# Mutations in a minibinder against a Halovivax DUF7344 protein

The target is a DUF7344 domain-containing protein from Halovivax, and the sequence used may be just one domain of it.

Target sequence: MNPHITHSSRRRTDPDLPVSVALETLSNEWRRRTLSLLSGHEMMTVDELAEALAVEGGDLPAETLHLELHHCHLPKLADAGLVRYDAERHRVHARTHSGELDSLLEAVRASDRVA

The site is mostly helical and mixes hydrophobic, polar and charged side chains. A 68-residue minibinder faces it with two helices.

Starting design: SGEELIALLERLLRFAEKLIYDKKEEIRRTRESGEPVSPEPIRELRDLQGLKRALERSIEARKREAAQ

In silico complex, binder last:
Amino acid sequence: MNPHITHSSRRRTDPDLPVSVALETLSNEWRRRTLSLLSGHEMMTVDELAEALAVEGGDLPAETLHLELHHCHLPKLADAGLVRYDAERHRVHARTHSGELDSLLEAVRASDRVA
Amino acid sequence: SGEELIALLERLLRFAEKLIYDKKEEIRRTRESGEPVSPEPIRELRDLQGLKRALERSIEARKREAAQ
Repeated sequence: MNPHITHSSRRRTDPDLPVSVALETLSNEWRRRTLSLLSGHEMMTVDELAEALAVEGGDLPAETLHLELHHCHLPKLADAGLVRYDAERHRVHARTHSGELDSLLEAVRASDRVA
Repeated sequence: SGEELIALLERLLRFAEKLIYDKKEEIRRTRESGEPVSPEPIRELRDLQGLKRALERSIEARKREAAQ
């Protein structure tokens, strides 16, 4: 009876849909840390990202992170417009964002900094 | 400006709280229907709760800086 599946009806008229989608995408810590790493680079390979994430105290080996980045996290970030991902070459490019997205990304960085 | 960032963070916190509420309701309704809850929405809820805590810490830290 309770249809929790009709994804399109009410959401398509919601003026904050881009922010809500971005927040769902950024709810995962690996995706947030990826964006923090990219803020210092125009491009990184998936191997470079996986190595950096593993060094930052991740519980997963770099090989596992590479697979999760390639198959899950980078496609989700790209679909949300937060990066450009060249899946064939395994390269992630920083993306120039609108003012709204820039503000969200700054908030993400502020949220992840250890005080 | 620091005041603009705090305002943005507080808006994002309210969005995160709404997403958490919606996800909890989705999980509750699945349980009430008798269907097993898959691991994905539970993981998504845990991730959203972590984001909420990060936003709260950032807001608190920024407010402390502004009050010095």

All structures and binding changes here are computational predictions, not measurements. Each variant is built on, and compared with, the best design so far, called the incumbent. Mutated residues always belong to the binder.

## Variant 1

Isoleucine goes in place of Leu5 and glycine in place of Leu55. Neither leucine touches the target consistently. Predicted binding is much weaker, and the model cannot place the binder reliably. Lost contacts do not explain this, though glycine may destabilize the second helix.

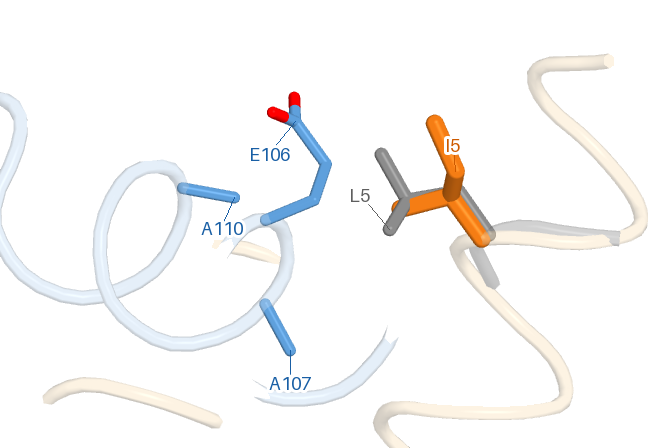
Isoleucine in place of Leu5, overlaid on the incumbent's pose near target Glu106, Ala107 and Ala110, with the old side chain gray, the new one orange and target residues blue. Dashes in these pictures mark polar contacts in a single prediction; the description keeps to bonds found in a majority of the models.

## Variant 2

This variant has alanine in place of Leu48, tyrosine in place of Leu55 and glutamate in place of Ser58. Leu48 rests on target Ser27, Leu55 has no regular partner, and Ser58 grazes target Ala110 and Ser111. It ranks far worse, with no dependable binding geometry. Lost packing at 48 or crowding by the larger side chains could be responsible.

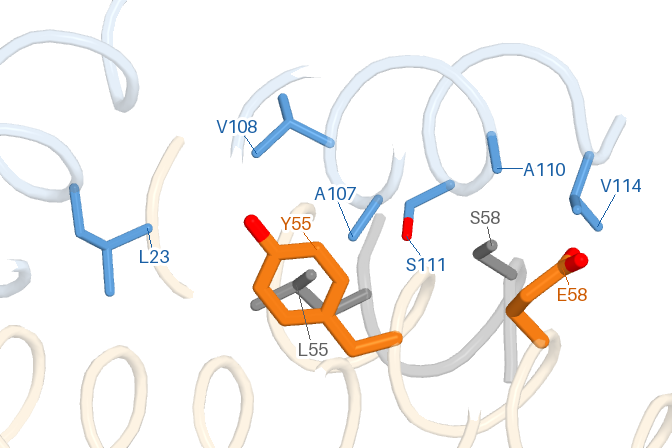
Glutamate at 58 and tyrosine at 55, with target Leu23, Ala107, Ala110 and Ser111.

## Variant 3

Isoleucine is put in place of Leu12, which lies against target Leu23 and Leu104, and histidine in place of Glu26, which has no lasting contact. Predicted binding is reduced, and the placement becomes uncertain. Isoleucine is equally hydrophobic but branches nearer the backbone, so it may fit the target's leucines less well.

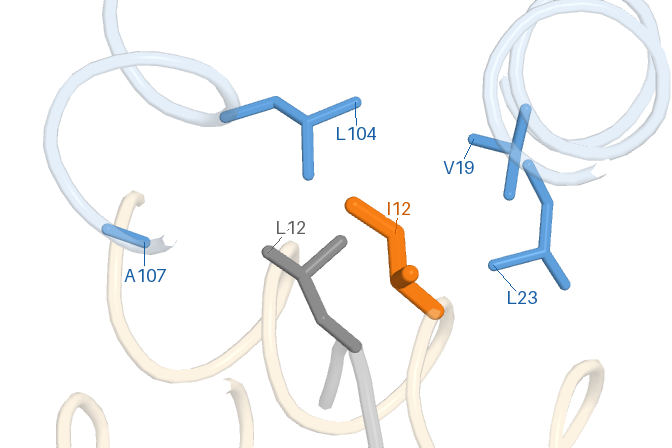
Isoleucine at 12, with target Val19, Leu23 and Leu104.

## Variant 4

The mutations are glycine in place of Leu8, valine in place of Ala16, asparagine in place of Asp22 and arginine in place of Leu51. On the target, Leu8 meets Ser103, Ala16 brushes Leu23, and Leu51 covers Leu23 and Ser27; Asp22 has no regular partner. The modelled interaction gets much weaker and lacks a reliable pose. Removing the side chain at 8 and bringing charge toward target Leu23 are both plausible costs.

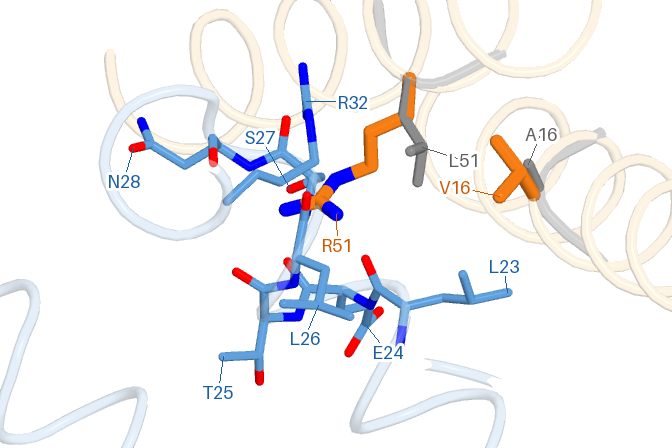
Arginine at 51 and valine at 16, overlaid on the incumbent's pose near target Leu23 and Ser27.

## Variant 5

Threonine stands in place of Leu8, which contacts target Ser103, and glutamine in place of Ser58, which skims target Ala110 and Ser111. The pair is computed to be strongly unfavorable, leaving the binder's position unresolved. Threonine may offer too little hydrophobic surface, or position 58 may lack room for a longer side chain.

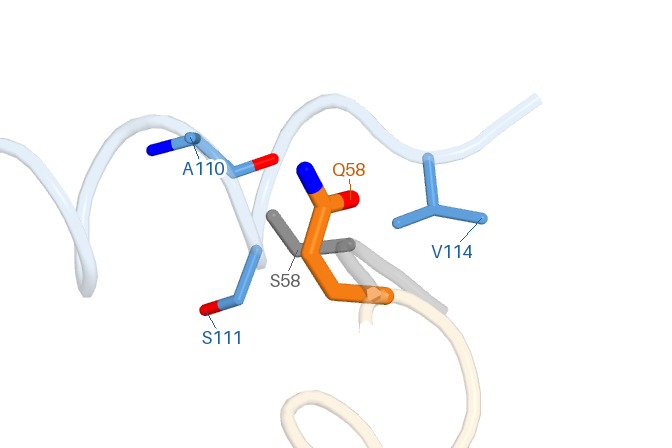
Glutamine at 58, with target Ala110, Ser111 and Val114.

## Variant 6

Here phenylalanine goes in place of Leu8, glycine in place of Glu32, tyrosine in place of Leu48 and arginine in place of Ala54. On the target, Leu8 touches Ser103, Leu48 touches Ser27, and Ala54 just reaches Ser111 and Asp112; binder Glu32 has no stable contact. Predicted binding is improved, and this variant becomes the incumbent.

Phe8 spreads across target Val19, Glu100 and Ser103. Tyr48 keeps target Ser27 while packing against and hydrogen bonding to target Glu24. Arg54 hydrogen bonds to the backbone of target Val108, but also lies against the like-charged target Arg32. Gly32 gains no partner, and binder Leu9 loses target Ala107. Broader packing and new hydrogen bonds probably outweigh the costs, although no single mutation can be credited.

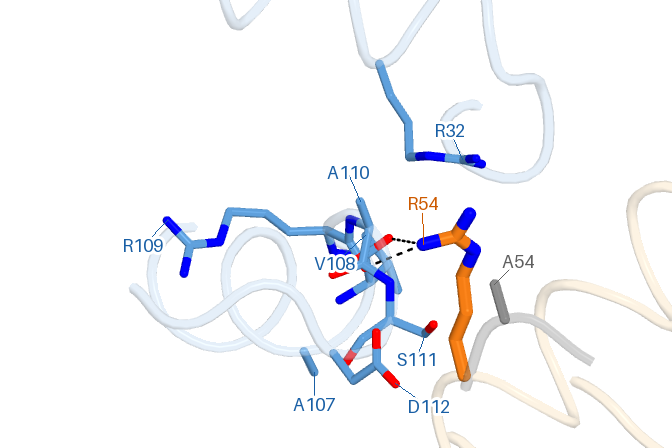
Arginine at 54, with target Arg32, Val108, Ser111 and Asp112.

## Variant 7

Proline is introduced in place of Phe8, leucine in place of Glu44 and tyrosine in place of Asp47. Phe8 covers target Val19, Glu100 and Ser103, and Glu44 grazes target Lys76. Asp47 sits on target Ser27 and Asn28, hydrogen bonding to the latter. Predicted binding falls sharply, and no trustworthy pose emerges. Proline likely disrupts the first helix, and tyrosine may be too bulky to reproduce the aspartate's bond.

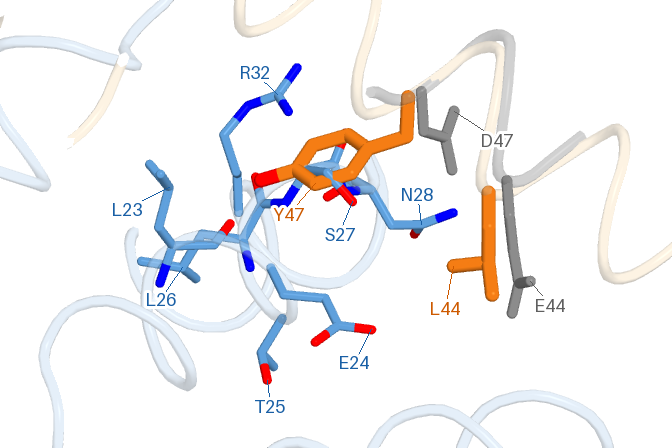
Tyrosine at 47 and leucine at 44, overlaid on the incumbent's pose near target Ser27 and Asn28.

## Variant 8

This design carries valine in place of Leu12, isoleucine in place of Arg54 and asparagine in place of Leu55. On the target, Leu12 contacts Leu23 and Leu104, Arg54 contacts Arg32 and the Val108 backbone, and Leu55 brushes Leu23. The variant ranks much worse and cannot be positioned with confidence. Valine may fall short of the target's leucines, and isoleucine cannot make arginine's side-chain hydrogen bond.

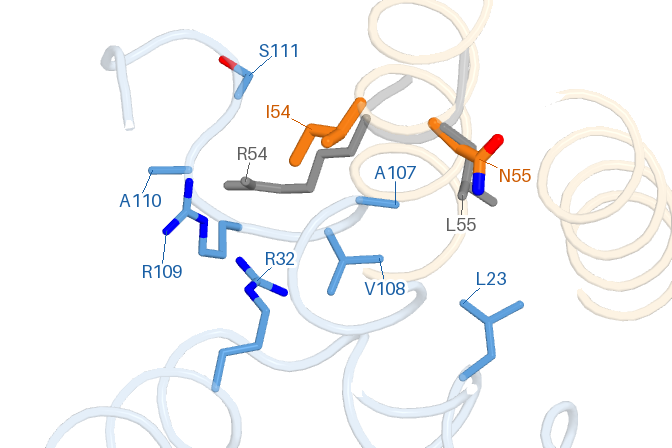
Isoleucine at 54 and asparagine at 55, overlaid on the incumbent's pose near target Leu23, Arg32 and Val108.

## Variant 9

Alanine goes in place of Leu19, which leans on target Glu24, and glycine in place of Asp47, the hydrogen-bond partner of target Asn28. The modelled interaction is far weaker, with an uncertain pose. Both mutations strip away contacting atoms, which probably leaves this end of the interface poorly anchored.

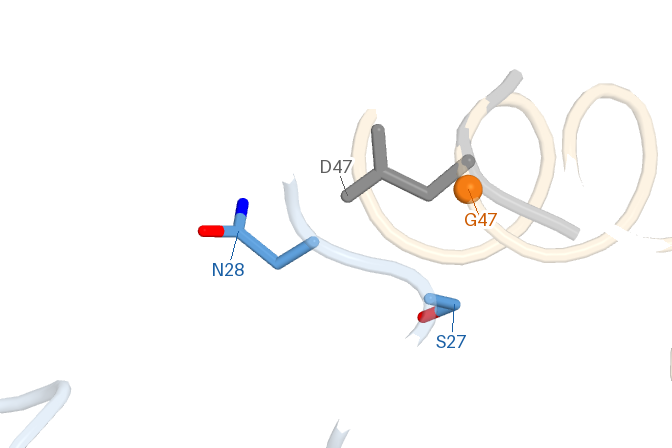
Glycine at 47, overlaid on the incumbent's pose near target Ser27 and Asn28.

## Variant 10

The variant places tyrosine in place of Phe8, arginine in place of Tyr48 and tyrosine in place of Arg62. On the target, Phe8 contacts Val19, Glu100 and Ser103, Tyr48 engages Glu24 and Ser27, and Arg62 forms a salt bridge with Glu106. Predicted binding is essentially unchanged, so the incumbent stays.

The binder shifts. Tyr8 packs on target Ser103 and Leu104 and hydrogen bonds to the Leu104 backbone, while Arg48 pairs with target Glu24. Tyr62 only grazes target Ala110, giving up the salt bridge, and binder Leu12 loses target Leu23. Gains and losses appear to cancel.

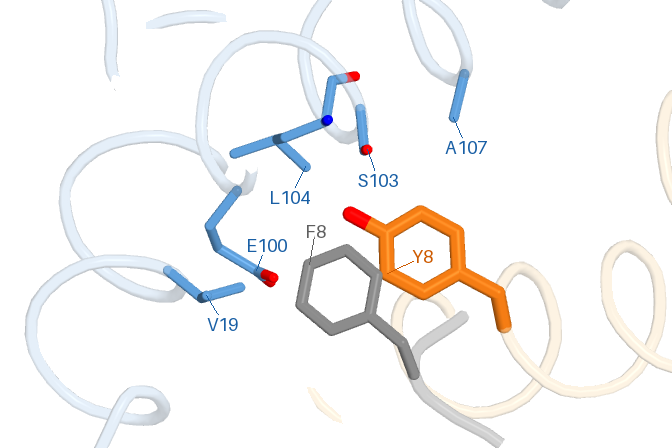
Tyrosine at 8, with target Val19, Glu100, Ser103 and Leu104.

## Variant 11

Tyrosine is put in place of Leu5, now lightly touching target Ser103, and isoleucine in place of Phe15, which rests on target Ser20 and Leu23. Predicted binding is stronger, and both mutations are carried forward.

In a shifted pose, Tyr5 reaches target Ala107, and Ile15 contacts target Asp16, Val19, Ser20 and Leu23. Phe8 trades target Val19 for Leu104, while Arg54 and Ser58 lose their hydrogen bonds to the target backbone. The smaller residue at 15 may let the helix settle more closely, though Tyr5 could also contribute.

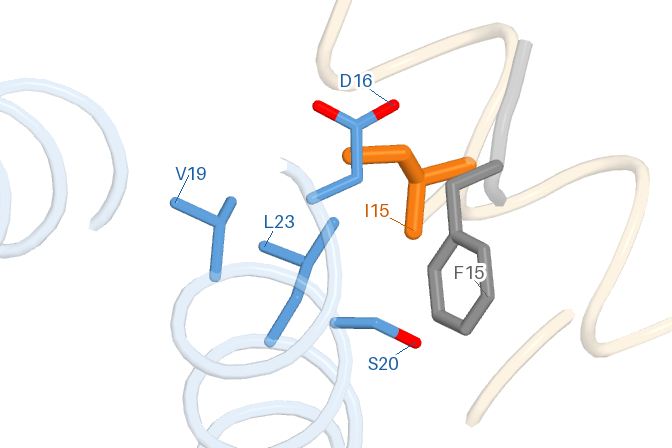
Isoleucine at 15, with target Asp16, Val19, Ser20 and Leu23.

## Variant 12

Serine goes in place of Leu12, which adjoins target Leu23 and Leu104, and threonine in place of Asp47, which adjoins target Ser27 and Asn28. These mutations are computed to be highly unfavorable, and the binder has no well-defined placement. Serine is a poor match for a hydrophobic patch, and threonine may not reach the asparagine.

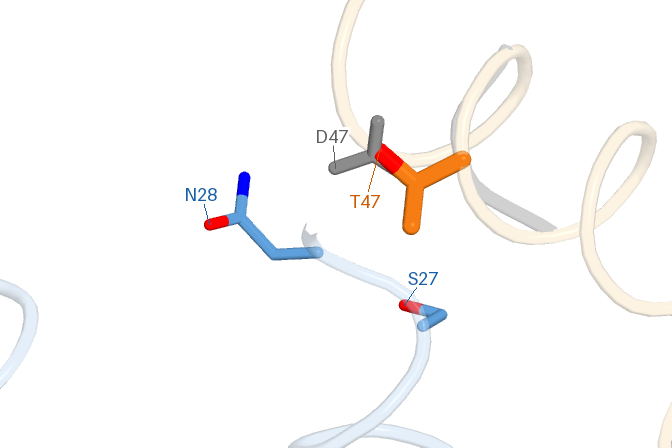
Threonine at 47, overlaid on the incumbent's pose near target Ser27 and Asn28.

## Variant 13

This variant has phenylalanine in place of Leu12, the neighbor of target Leu23 and Leu104, and histidine in place of Leu19, the neighbor of target Glu24. Predicted binding is greatly reduced, with no credible pose. Taken with the smaller replacements at 12, this suggests that shape matters as well as hydrophobicity, although His19 may share the blame.

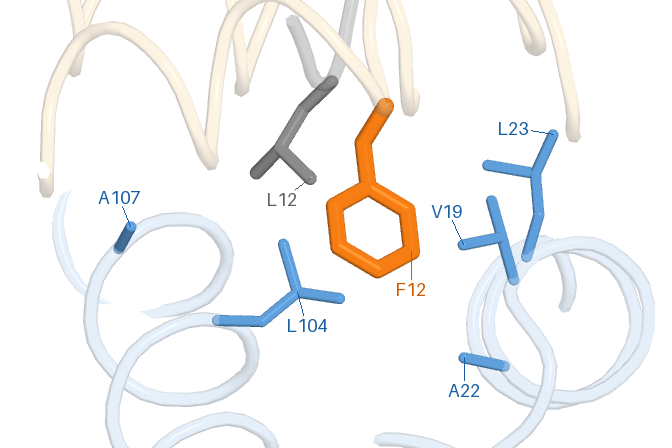
Phenylalanine at 12, with target Val19, Leu23 and Leu104.

## Variant 14

Lysine stands in place of Glu17, valine in place of Ile20 and threonine in place of Ile59. None of the original residues holds a contact with the target. The modelled interaction gets stronger, making this the new incumbent. The replacements form no persistent contacts either, so the interface does not explain the gain.

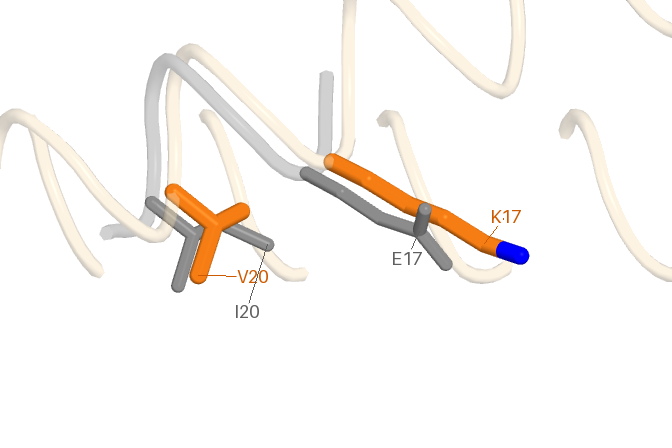
Lysine at 17 and valine at 20, with no target residue close enough to be drawn.

## Variant 15

The mutations are leucine in place of Phe8, valine in place of Ile15, glutamate in place of Gly32 and alanine in place of Pro41. Phe8 contacts target Ser103 and Leu104, and Ile15 contacts target Asp16, Val19, Ser20 and Leu23; the other two have no regular partners. The variant ranks about level, and the incumbent is retained.

Val15 preserves the isoleucine's contacts, Leu8 keeps only target Ser103, and positions 32 and 41 remain unengaged. Binder Arg11 loses its salt bridge to target Glu100. These conservative interface mutations apparently leave enough packing intact.

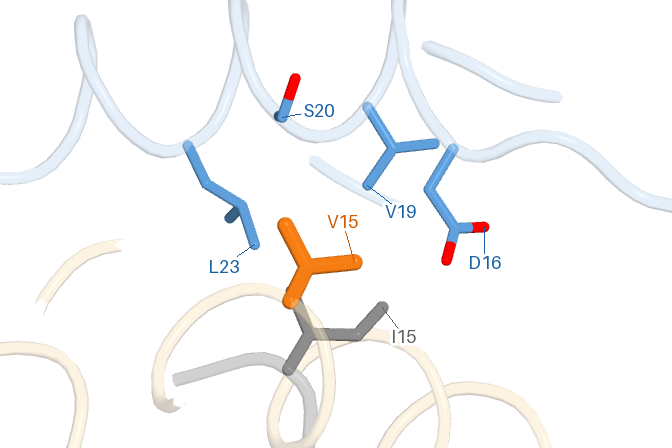
Valine at 15, with target Asp16, Val19, Ser20 and Leu23.

## Variant 16

Threonine goes in place of Leu12, which packs against target Leu23 and Leu104, and proline in place of Leu19, which lies along target Leu23 and Glu24. Predicted binding is much weaker.

Thr12 keeps only target Leu23, and Pro19 makes no lasting contact. The hydrogen bonds from Asp47 to target Asn28 and from Tyr48 to target Glu24 disappear, though Phe8 picks up target Glu100 and Leu51 target Val108. Reduced packing and a proline-distorted helix probably disturb the wider interface.

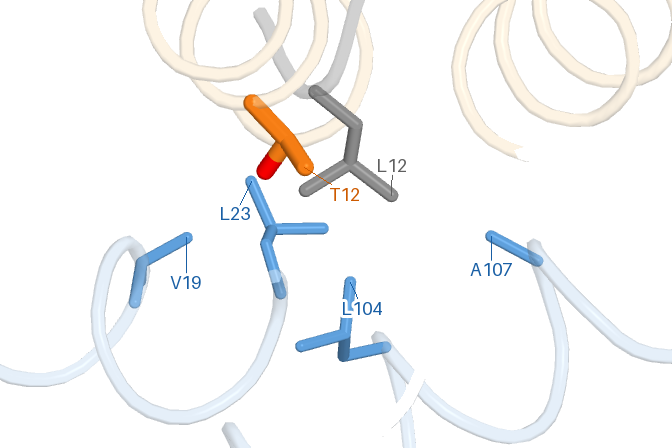
Threonine at 12, with target Val19, Leu23 and Leu104.

## The resulting design and what the target favors

The best design is variant 14, which also carries the mutations of variants 6 and 11. It ranks far better than the start, and its interface is predicted with confidence.

Final design: SGEEYIAFLERLLRIAKKLVYDKKEEIRRTRGSGEPVSPEPIRELRDYQGLKRRLERSTEARKREAAQ

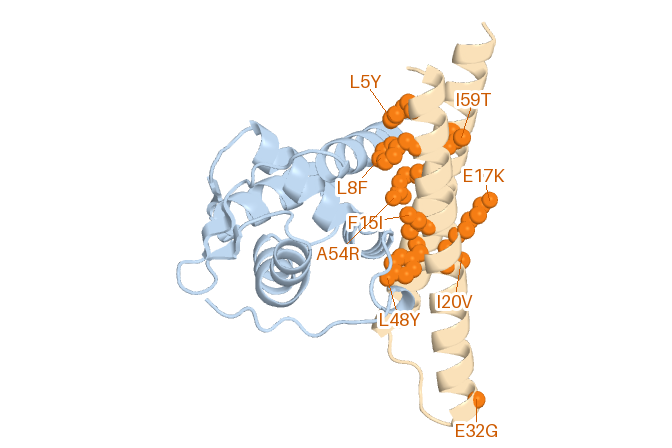
The final complex, with the target pale blue, the binder pale orange and side chains that differ from the start as orange spheres.

The predictions favor hydrophobic coverage of target Leu23 and Leu104. Binder Leu12 touches both, Leu19 and Leu51 flank the target's Leu23, and Phe8 reaches its Leu104. Position 8 appears to accept leucine or an aromatic ring, while 15 suits a compact branched residue, isoleucine or valine.

Around this patch, the model favors matched polar groups: Asp47 for target Asn28, and tyrosine or possibly arginine at 48 for target Glu24. In the final design, Arg11 forms salt bridges with target Asp16 and Glu100, and Arg54 with target Asp112, despite the nearby target Arg32. A small Ser58 fits against target Ser111.

The predictions argue against replacing Leu12, Leu19, Asp47 or Leu55, putting charge at 51, lengthening 58, or placing glycine or proline at helical contact positions. Every variant combines mutations, so these preferences for individual positions remain inferences.